User: A loop phenylalanine stands out among the helices of this site on Campylobacter jejuni dephospho-CoA kinase.

The target is: MKNAFFVTASIACGKSTFIEIANSLGFKSISADKIAHKILDENALELEKIFSPFSLKNLLKKEKKIDRKILGEIVFNNKEAKKILENFTHPKIRAKILEQMQILDKENKAFFVEIPLFFESGAYENLGKVIVIYTPKELSLKRIMQRDKLSLEAAKARLDSQIDIEEKLKKADFIIKNTNSYADFRQECVKVIQEISKGNM

The starting nanobody is: QLQLVESGGGLVQPGGSLRLSCEASGSVSNIFIMAWYRQAPGKQRELVAWITDDGTTNYADSVKGRFTISRDNAKNTVYLQMNSLRPEDTAIYYCAALQYRSGRFIDHWGKGTPVTVSS

Predicted complex (target, then binder):
Amino acid sequence: MKNAFFVTASIACGKSTFIEIANSLGFKSISADKIAHKILDENALELEKIFSPFSLKNLLKKEKKIDRKILGEIVFNNKEAKKILENFTHPKIRAKILEQMQILDKENKAFFVEIPLFFESGAYENLGKVIVIYTPKELSLKRIMQRDKLSLEAAKARLDSQIDIEEKLKKADFIIKNTNSYADFRQECVKVIQEISKGNM
Amino acid sequence: QLQLVESGGGLVQPGGSLRLSCEASGSVSNIFIMAWYRQAPGKQRELVAWITDDGTTNYADSVKGRFTISRDNAKNTVYLQMNSLRPEDTAIYYCAALQYRSGRFIDHWGKGTPVTVSS
């Protein structure tokens, strides 16, 4: 789709800030997180059947909606339950994202798609241009070591579970560096959105 | 990415009190549960208490009536008030959070803060 701009972040936060700014400037967005929450409610009866063996508590709220807190209780620190949920929900989430992208692409205006693990999934490659928000590797390691009180080797191992940032940056159409103040990061977001607005003619 | 940082651990006499804090930072949206776990030497990590985003709490039987979990959503911080501490409460206390991102529940863990209860 020629008007789709995927937004992903490597180890850094800030993706929601980018989307907020884009929306305030009149650009529409698709949130994988919002769709994921909606998929839970839309499939509440099937999820209740799947997870009834895991808890004595009633998984359903009124009106056939999932009680997300009780579902969280079931899956927290439970690898098997998480995998069952993931295998059920991921195909449905992807299908809904693609459907919404097709609708927005017909408007012939840039729109943004927020995907947390864009490159790692591979599910959305070649469907649009890619914006990468990142923190440099050395700063990310420093933050992980300080936050988690890890050795350098342990922090590197945790970071190495993701595709290398240099490979992601080579595939990016736009890059936003998140290293400094919120104000600096915000200005970079606005600059990139303005470039996209002008260039998507 | 969600980051969790604990503080407040230390050495305390039996019968004493400590207050642990854990601040979440980074991508703090959609945190359904914040929790405290502990791991004593030679034992498996066990749940101590958890609190949902609407304030519903759950406690391990071993700490009921002595420990109180609370949450300040504005500060993205969870607390564990530990009263009437016993030598068997000696452990590394870990903050944990359950986040829902794009169809996946993700456990986040802090580094832990040591608590030693000894005379």
């Amino acid at each position: 789709m020629k008007n789709a701009f995927f937004v992903t972040a490597s180890i850094a936060c800030g993706k929601s800030t980018f989307i907020e700014i884009a929306n305030s400037l009149g650009f529409k967005s698709i949130s994988a997180d919002k769709i994921a929450h909606k998929i839970l409610d839309e499939n509440a009866l099937e999820l209740e059947k799947i997870f009834s063996p895991f808890s004595l508590k009633n998984l359903l709220k009124k009106e056939k909606k999932i009680d997300r807190k009780i579902l969280g209780e079931i899956v927290f620190n439970n690898k098997e339950a998480k995998k069952i949920l993931e295998n059920f929900t991921h195909p449905k989430i992807r299908a809904k994202i693609l459907e919404q992208m097709q609708i927005l692409d017909k408007e012939n205006k840039a729109f943004f798609v927020e995907i947390p693990l864009f490159f790692e999934s591979g599910a959305y490659e070649n469907l649009g241009k890619v914006i990468v928000i990142y923190t440099p590797k050395e700063l990310s390691l420093k933050r992980i070591m300080q936050r988690d009180k890890l050795s350098l080797e342990a922090a590197k191992a945790r970071l190495d579970s993701q595709i290398d940032i240099e490979e992601k940056l080579k595939k990016a159409d736009f890059i936003i560096k998140n290293t400094n103040s919120y104000a600096d990061f915000r200005q970079e977001c606005v600059k990139v959105i303005q470039e996209i607005s002008k260039g998507n003619m | 990415q969600l980051q969790l940082v604990e503080s407040g651990g230390g050495l305390v006499q039996p019968g004493g009190s400590l207050r642990l804090s854990c601040e979440a930072s980074g991508s703090v949206s959609n945190i359904f549960i914040m929790a405290w776990y502990r791991q004593a030497p030679g034992k498996q990590r066990e749940l101590v208490a958890w609190i949902t985003d609407d304030g519903t709490t759950n406690y391990a039987d071993s700490v009921k009536g002595r420990f109180t979990i609370s949450r300040d959503n504005a500060k993205n911080t969870v607390y564990l008030q530990m009263n009437s501490l016993r030598p068997e409460d000696t452990a590394i206390y870990y903050c944990a959070a359950l986040q829902y991102r794009s169809g996946r529940f993700i456990d986040h863990w802090g580094k832990g803060t040591p608590v030693t209860v000894s005379s």

How do they meet?

Advisor: Every structure and binding effect here is inferred by computation, not observed. Numbering each chain sequentially, that phenylalanine is the target's Phe76, touched by the binder's Tyr37, Ala96, Leu98 and Asp107. The binder's CDR3 loop supplies much of the interface.

User: That design is our incumbent, the best so far. Does a candidate with threonine in place of Asp107 attach better?

Advisor: No, it is predicted to attach far less well. This CDR3 aspartate also forms a salt bridge with the target's Lys82. Losing the charge may matter, but the candidate has no reliable pose to confirm it.

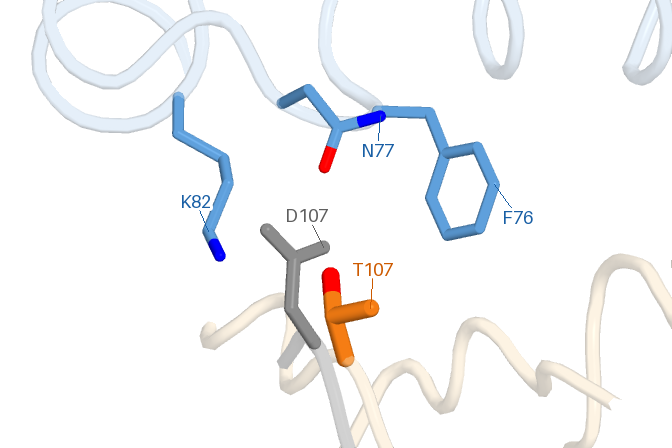
Threonine (orange) in place of Asp107 (gray), with target residues Phe76, Asn77 and Lys82 (blue). Dashes in these pictures mark polar contacts in a single prediction; the text goes by what most predictions agree on, which may be fewer bonds.

User: Is lysine in place of Arg104 an upgrade?

Advisor: No, a predicted downgrade. The CDR3 arginine pairs with the target's Glu86 and touches His90. Lysine keeps the charge but loses the pairing, lying against the target's Leu117 and Ser121 instead.

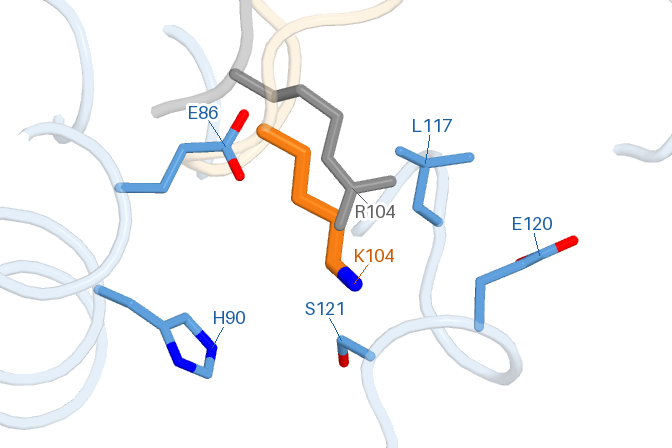
Lysine in place of Arg104, with target Glu86, His90, Leu117 and Ser121.

User: Would binding be better or worse with that lysine, asparagine in place of Trp50 and tyrosine in place of Phe105?

Advisor: Worse, the prediction says. CDR2's Trp50 rests on the target's Glu73, and CDR3's Phe105 on its Leu71, Val75, Lys82 and Leu85. No dependable pose emerges, and the mutations' effects cannot be separated.

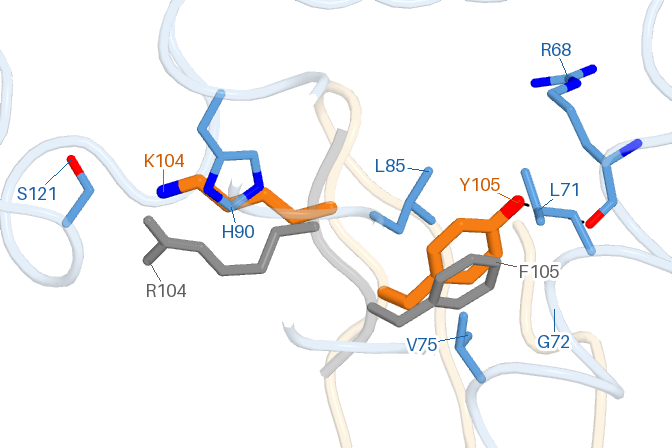
Tyrosine and lysine in place of Phe105 and Arg104, old binder overlaid on the new pose, with target Leu71, Val75 and His90.

User: Is serine in place of Asp107 bad news?

Advisor: Yes, very bad news for predicted binding, with no trustworthy pose. Serine, like threonine, cannot form the salt bridge to target Lys82, suggesting the charge helps this incumbent.

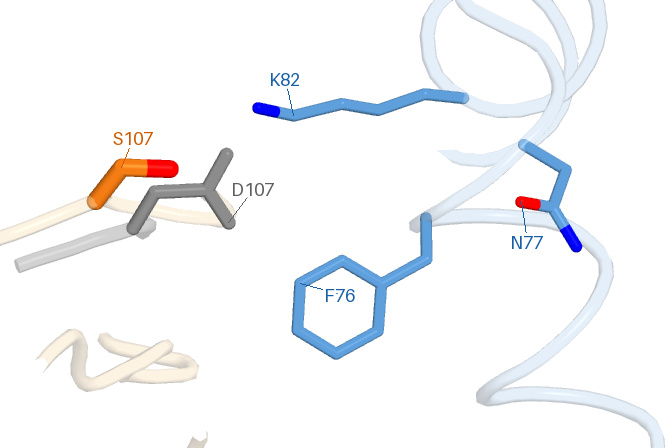
Serine in place of Asp107, with target Phe76, Asn77 and Lys82.

User: Does the binder attach better with only tyrosine in place of Phe105?

Advisor: No, about as before, as modelled. Tyrosine hydrogen-bonds to the target's Arg68 backbone, but the pose shifts and the binder's Tyr37, Trp50 and Thr52 lose contacts, perhaps cancelling the gain.

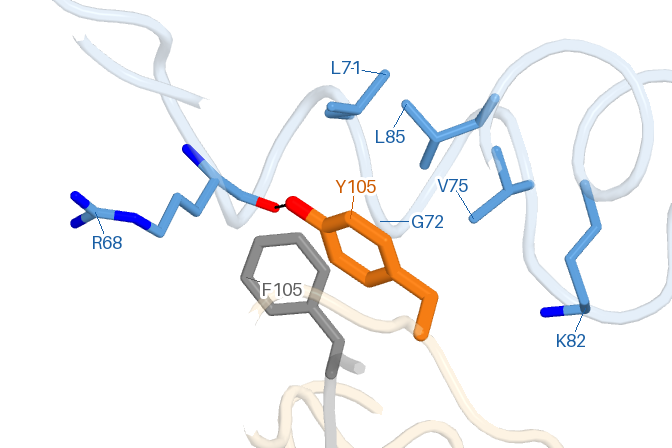
Tyrosine in place of Phe105, with target Arg68, Leu71, Val75 and Leu85.

User: Is valine in place of Ser102 an upgrade?

Advisor: Yes, a predicted upgrade, and the new incumbent. This CDR3 position gives up a side-chain hydrogen bond to target Asp33 but keeps the backbone one. It gains a backbone bond to the target's His90 and nonpolar contact with Ala32 and Pro116, which probably outweigh the loss.

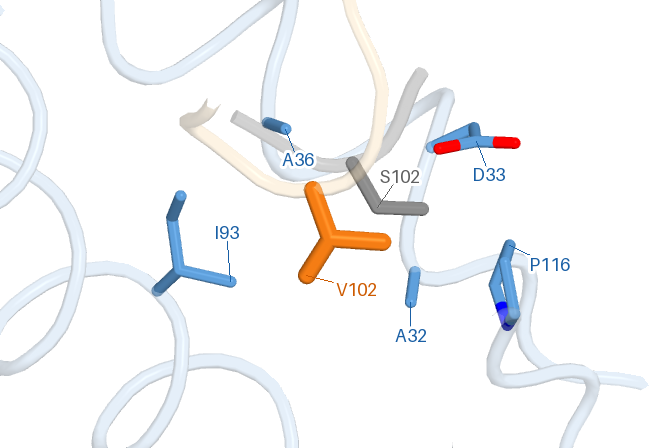
Valine in place of Ser102, with target Ala32, Asp33 and Pro116.

User: Better or worse with tryptophan in place of Asp54, histidine in place of Arg101 and serine in place of Arg104?

Advisor: Worse, by prediction. The CDR2 tryptophan gains contact with the target's Lys69 and Glu73, but the pose moves and the arginines' salt bridges to target Asp33 and Glu86 disappear. No single mutation can be blamed.

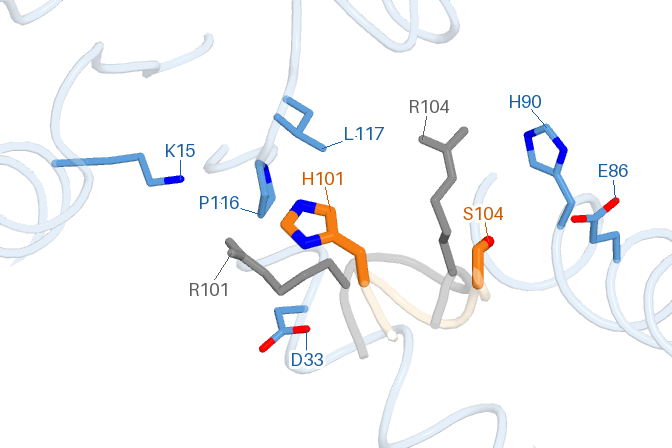
Histidine and serine in place of Arg101 and Arg104, with target Asp33, Glu86 and Pro116.

User: Is it bad news to put isoleucine in place of Phe32, arginine in place of Tyr100 and threonine in place of Asp107?

Advisor: Yes, computed binding is far worse, and the pose is uncertain. Besides the aspartate, this removes two rings: CDR1's Phe32 against target Arg68, and CDR3's Tyr100 against target Ala36, His37 and Leu40.

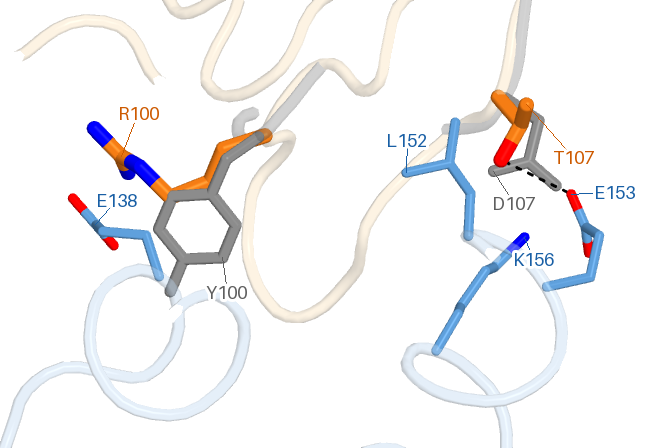
Arginine and threonine in place of Tyr100 and Asp107, old binder overlaid on the new pose, with target Glu138, Leu152 and Glu153.

User: Does it attach better with glutamate in place of Asp53, aspartate in place of Arg104 and threonine in place of Asp107?

Advisor: No, it is expected to attach about as before. CDR2's Glu53 keeps a salt bridge to target Arg68. The binder's Asp104 hydrogen-bonds to target His90 but faces like-charged Glu86, while its Thr107 makes no lasting contact. The contacts don't explain why threonine is tolerated here.

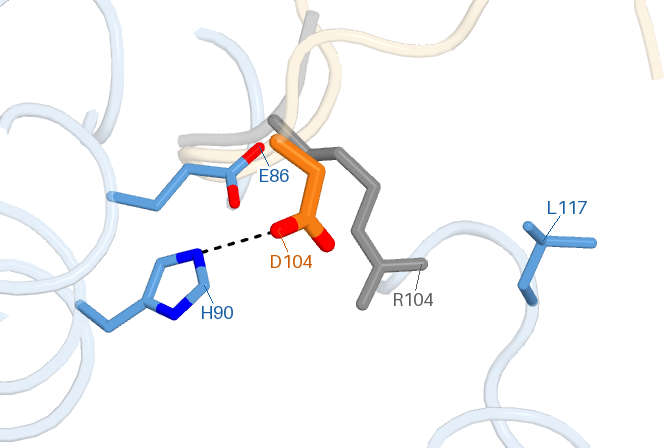
Aspartate in place of Arg104, with target Glu86 and His90.

User: Are tyrosine in place of Gly103, histidine in place of Arg104 and tryptophan in place of Phe105 an upgrade together?

Advisor: No, a large predicted downgrade, without a credible pose. The glycine's backbone bonds to the target's Thr89, so added bulk may crowd this close-fitting stretch of CDR3.

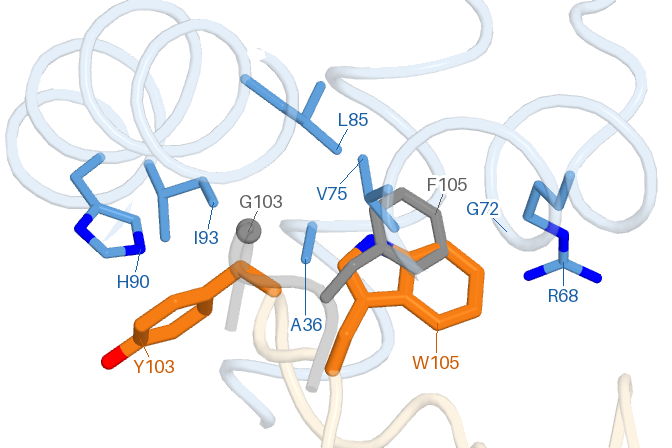
Tyrosine and tryptophan in place of Gly103 and Phe105, with target Val75, Leu85 and His90.

User: Would it bind better or worse with lysine in place of Val102?

Advisor: Far worse, as computed. Valine sits against the target's nonpolar Ala32 and Pro116, where a long, charged chain plausibly fits poorly, though no firm pose shows this.

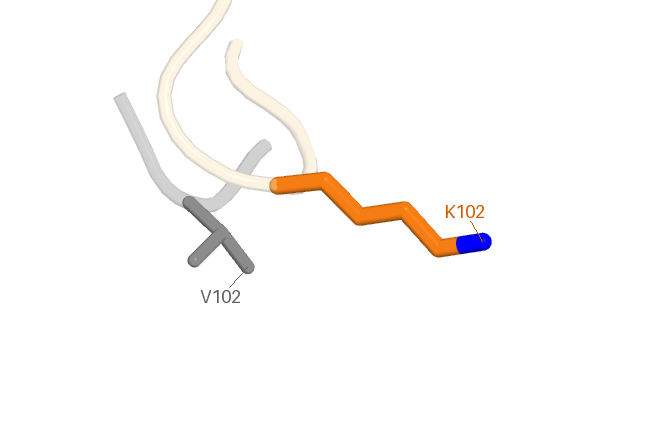
Lysine in place of Val102, old binder overlaid on the new pose, with no target residue close enough to draw.

User: Is tyrosine in place of Ile106 bad news?

Advisor: No, neither good nor bad for predicted binding. Either side chain at this CDR3 position only grazes the target around Lys82, so probably contributes little.

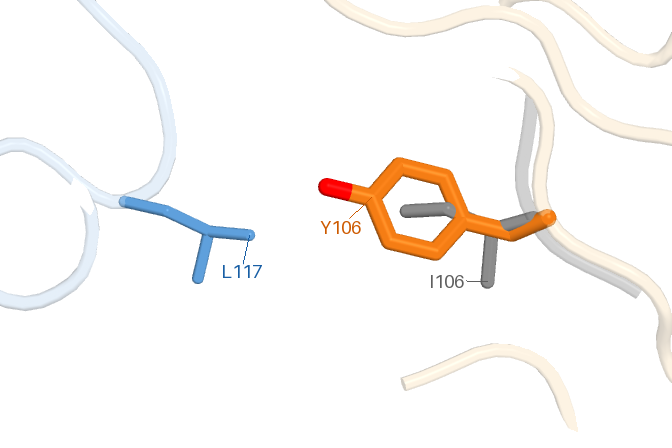
Tyrosine in place of Ile106, with target Leu117.

User: Does it attach better with serine in place of Thr56, glycine in place of Val102 and serine in place of Arg104?

Advisor: Yes, it is predicted to, and this candidate becomes the incumbent. Gly102 loses valine's packing but keeps the backbone bonds to target Asp33 and His90. The binder's Ser104 trades a salt bridge for hydrogen bonds to target Glu86 and His90, while CDR2's Ser56 eases off target Lys69. The credit cannot be divided.

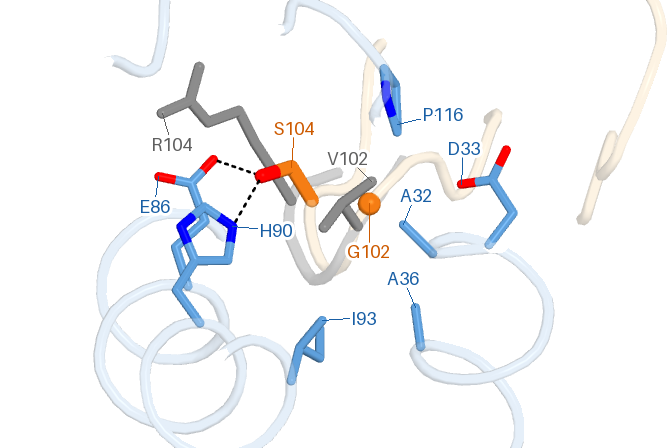
Glycine and serine in place of Val102 and Arg104, with target Asp33, Glu86 and His90.

User: Is it an upgrade to have glycine in place of Asn30, phenylalanine in place of Tyr100 and leucine in place of Phe105?

Advisor: No, a modelled downgrade. CDR1 loses hydrogen bonds to the target's Asp33 and His37, phenylalanine lacks tyrosine's bond to its Ala36 backbone, and leucine misses its Leu71. Any of these could contribute.

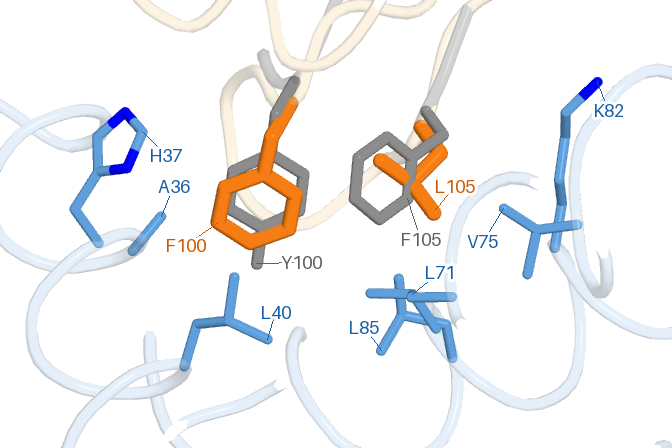
Phenylalanine and leucine in place of Tyr100 and Phe105, with target Ala36, His37 and Leu71.

User: Better or worse with serine in place of Arg101?

Advisor: Better, by prediction, making this the incumbent. The CDR3 arginine pairs with target Asp33 but lies near positive Lys15. Serine hardly contacts the target, so relief of repulsion may help. Elsewhere some contacts go, while the binder's Ile33 and Leu47 reach target Phe76.

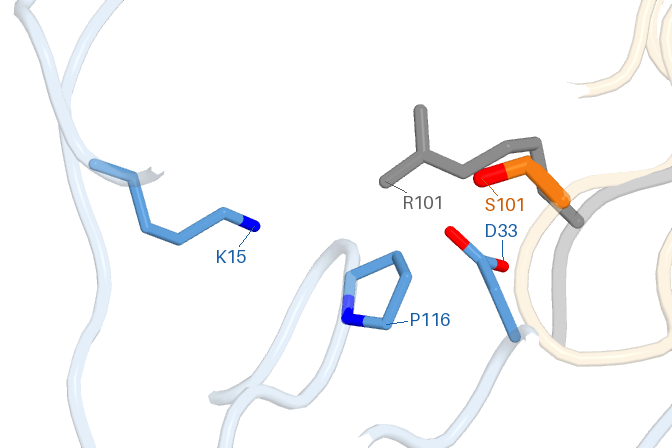
Serine in place of Arg101, with target Lys15, Asp33 and Pro116.

User: Is tyrosine in place of Asp53 bad news?

Advisor: Yes, predicted binding falls steeply. Tyrosine forfeits the salt bridge to target Arg68 and finds no stable partner, and the binder's Asn30 and Phe32 lose contacts too. The acid may anchor this side of the interface.

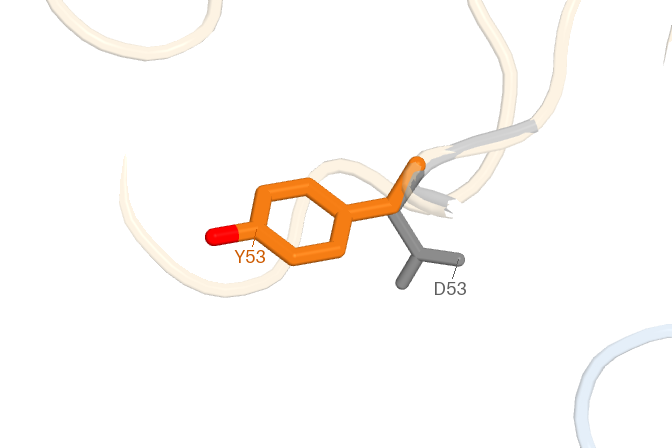
Tyrosine in place of Asp53, old binder overlaid on the new pose, with no target residue close enough to draw.

User: Does it attach better with tyrosine in place of both Ser29 and Thr52, and histidine in place of Gly103?

Advisor: No, far less well, as modelled. The new side chains hydrogen-bond to the target's Asp33, Glu73 and Tyr124 respectively. However, the binder shifts and its Asn30 and Phe32 lose packing, so the bulk may cost more than those bonds repay.

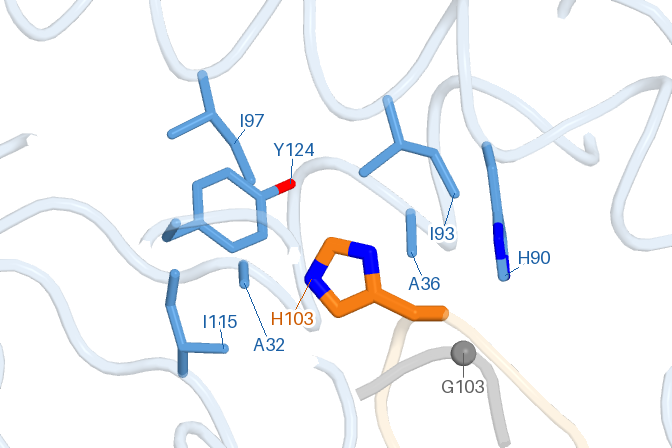
Histidine in place of Gly103, with target His90 and Tyr124.

User: Which candidate comes out best?

Advisor: The one with glycine in place of Ser102 and serine in place of Thr56, Arg101 and Arg104. It is predicted to bind far better than the start, with moderate confidence in its interface.

Its sequence is: QLQLVESGGGLVQPGGSLRLSCEASGSVSNIFIMAWYRQAPGKQRELVAWITDDGSTNYADSVKGRFTISRDNAKNTVYLQMNSLRPEDTAIYYCAALQYSGGSFIDHWGKGTPVTVSS

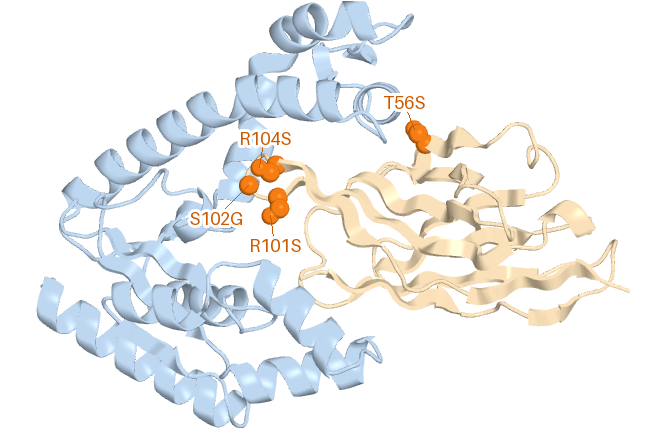
The final complex, target pale blue and binder pale orange, with side chains that differ from the start as orange spheres.

User: What does this target want from a binder?

Advisor: The predictions favor a design that surrounds target Phe76 with hydrophobic and aromatic side chains: the binder's Ile33, Tyr37, Leu47 and Trp50. They favor rings at binder positions 100 and 105, against the target's Leu40 and Val75 respectively, and an acid at 53 for target Arg68. An acid at 107 for target Lys82 also looks useful, although one combination manages without it.

Between the rings, they favor small, neutral residues at binder positions 101 to 104, with the backbone bonding to target Asp33 and His90. They disfavor lysine at 102 or 104, tyrosine at 53, and combinations that put a bulky ring at 103.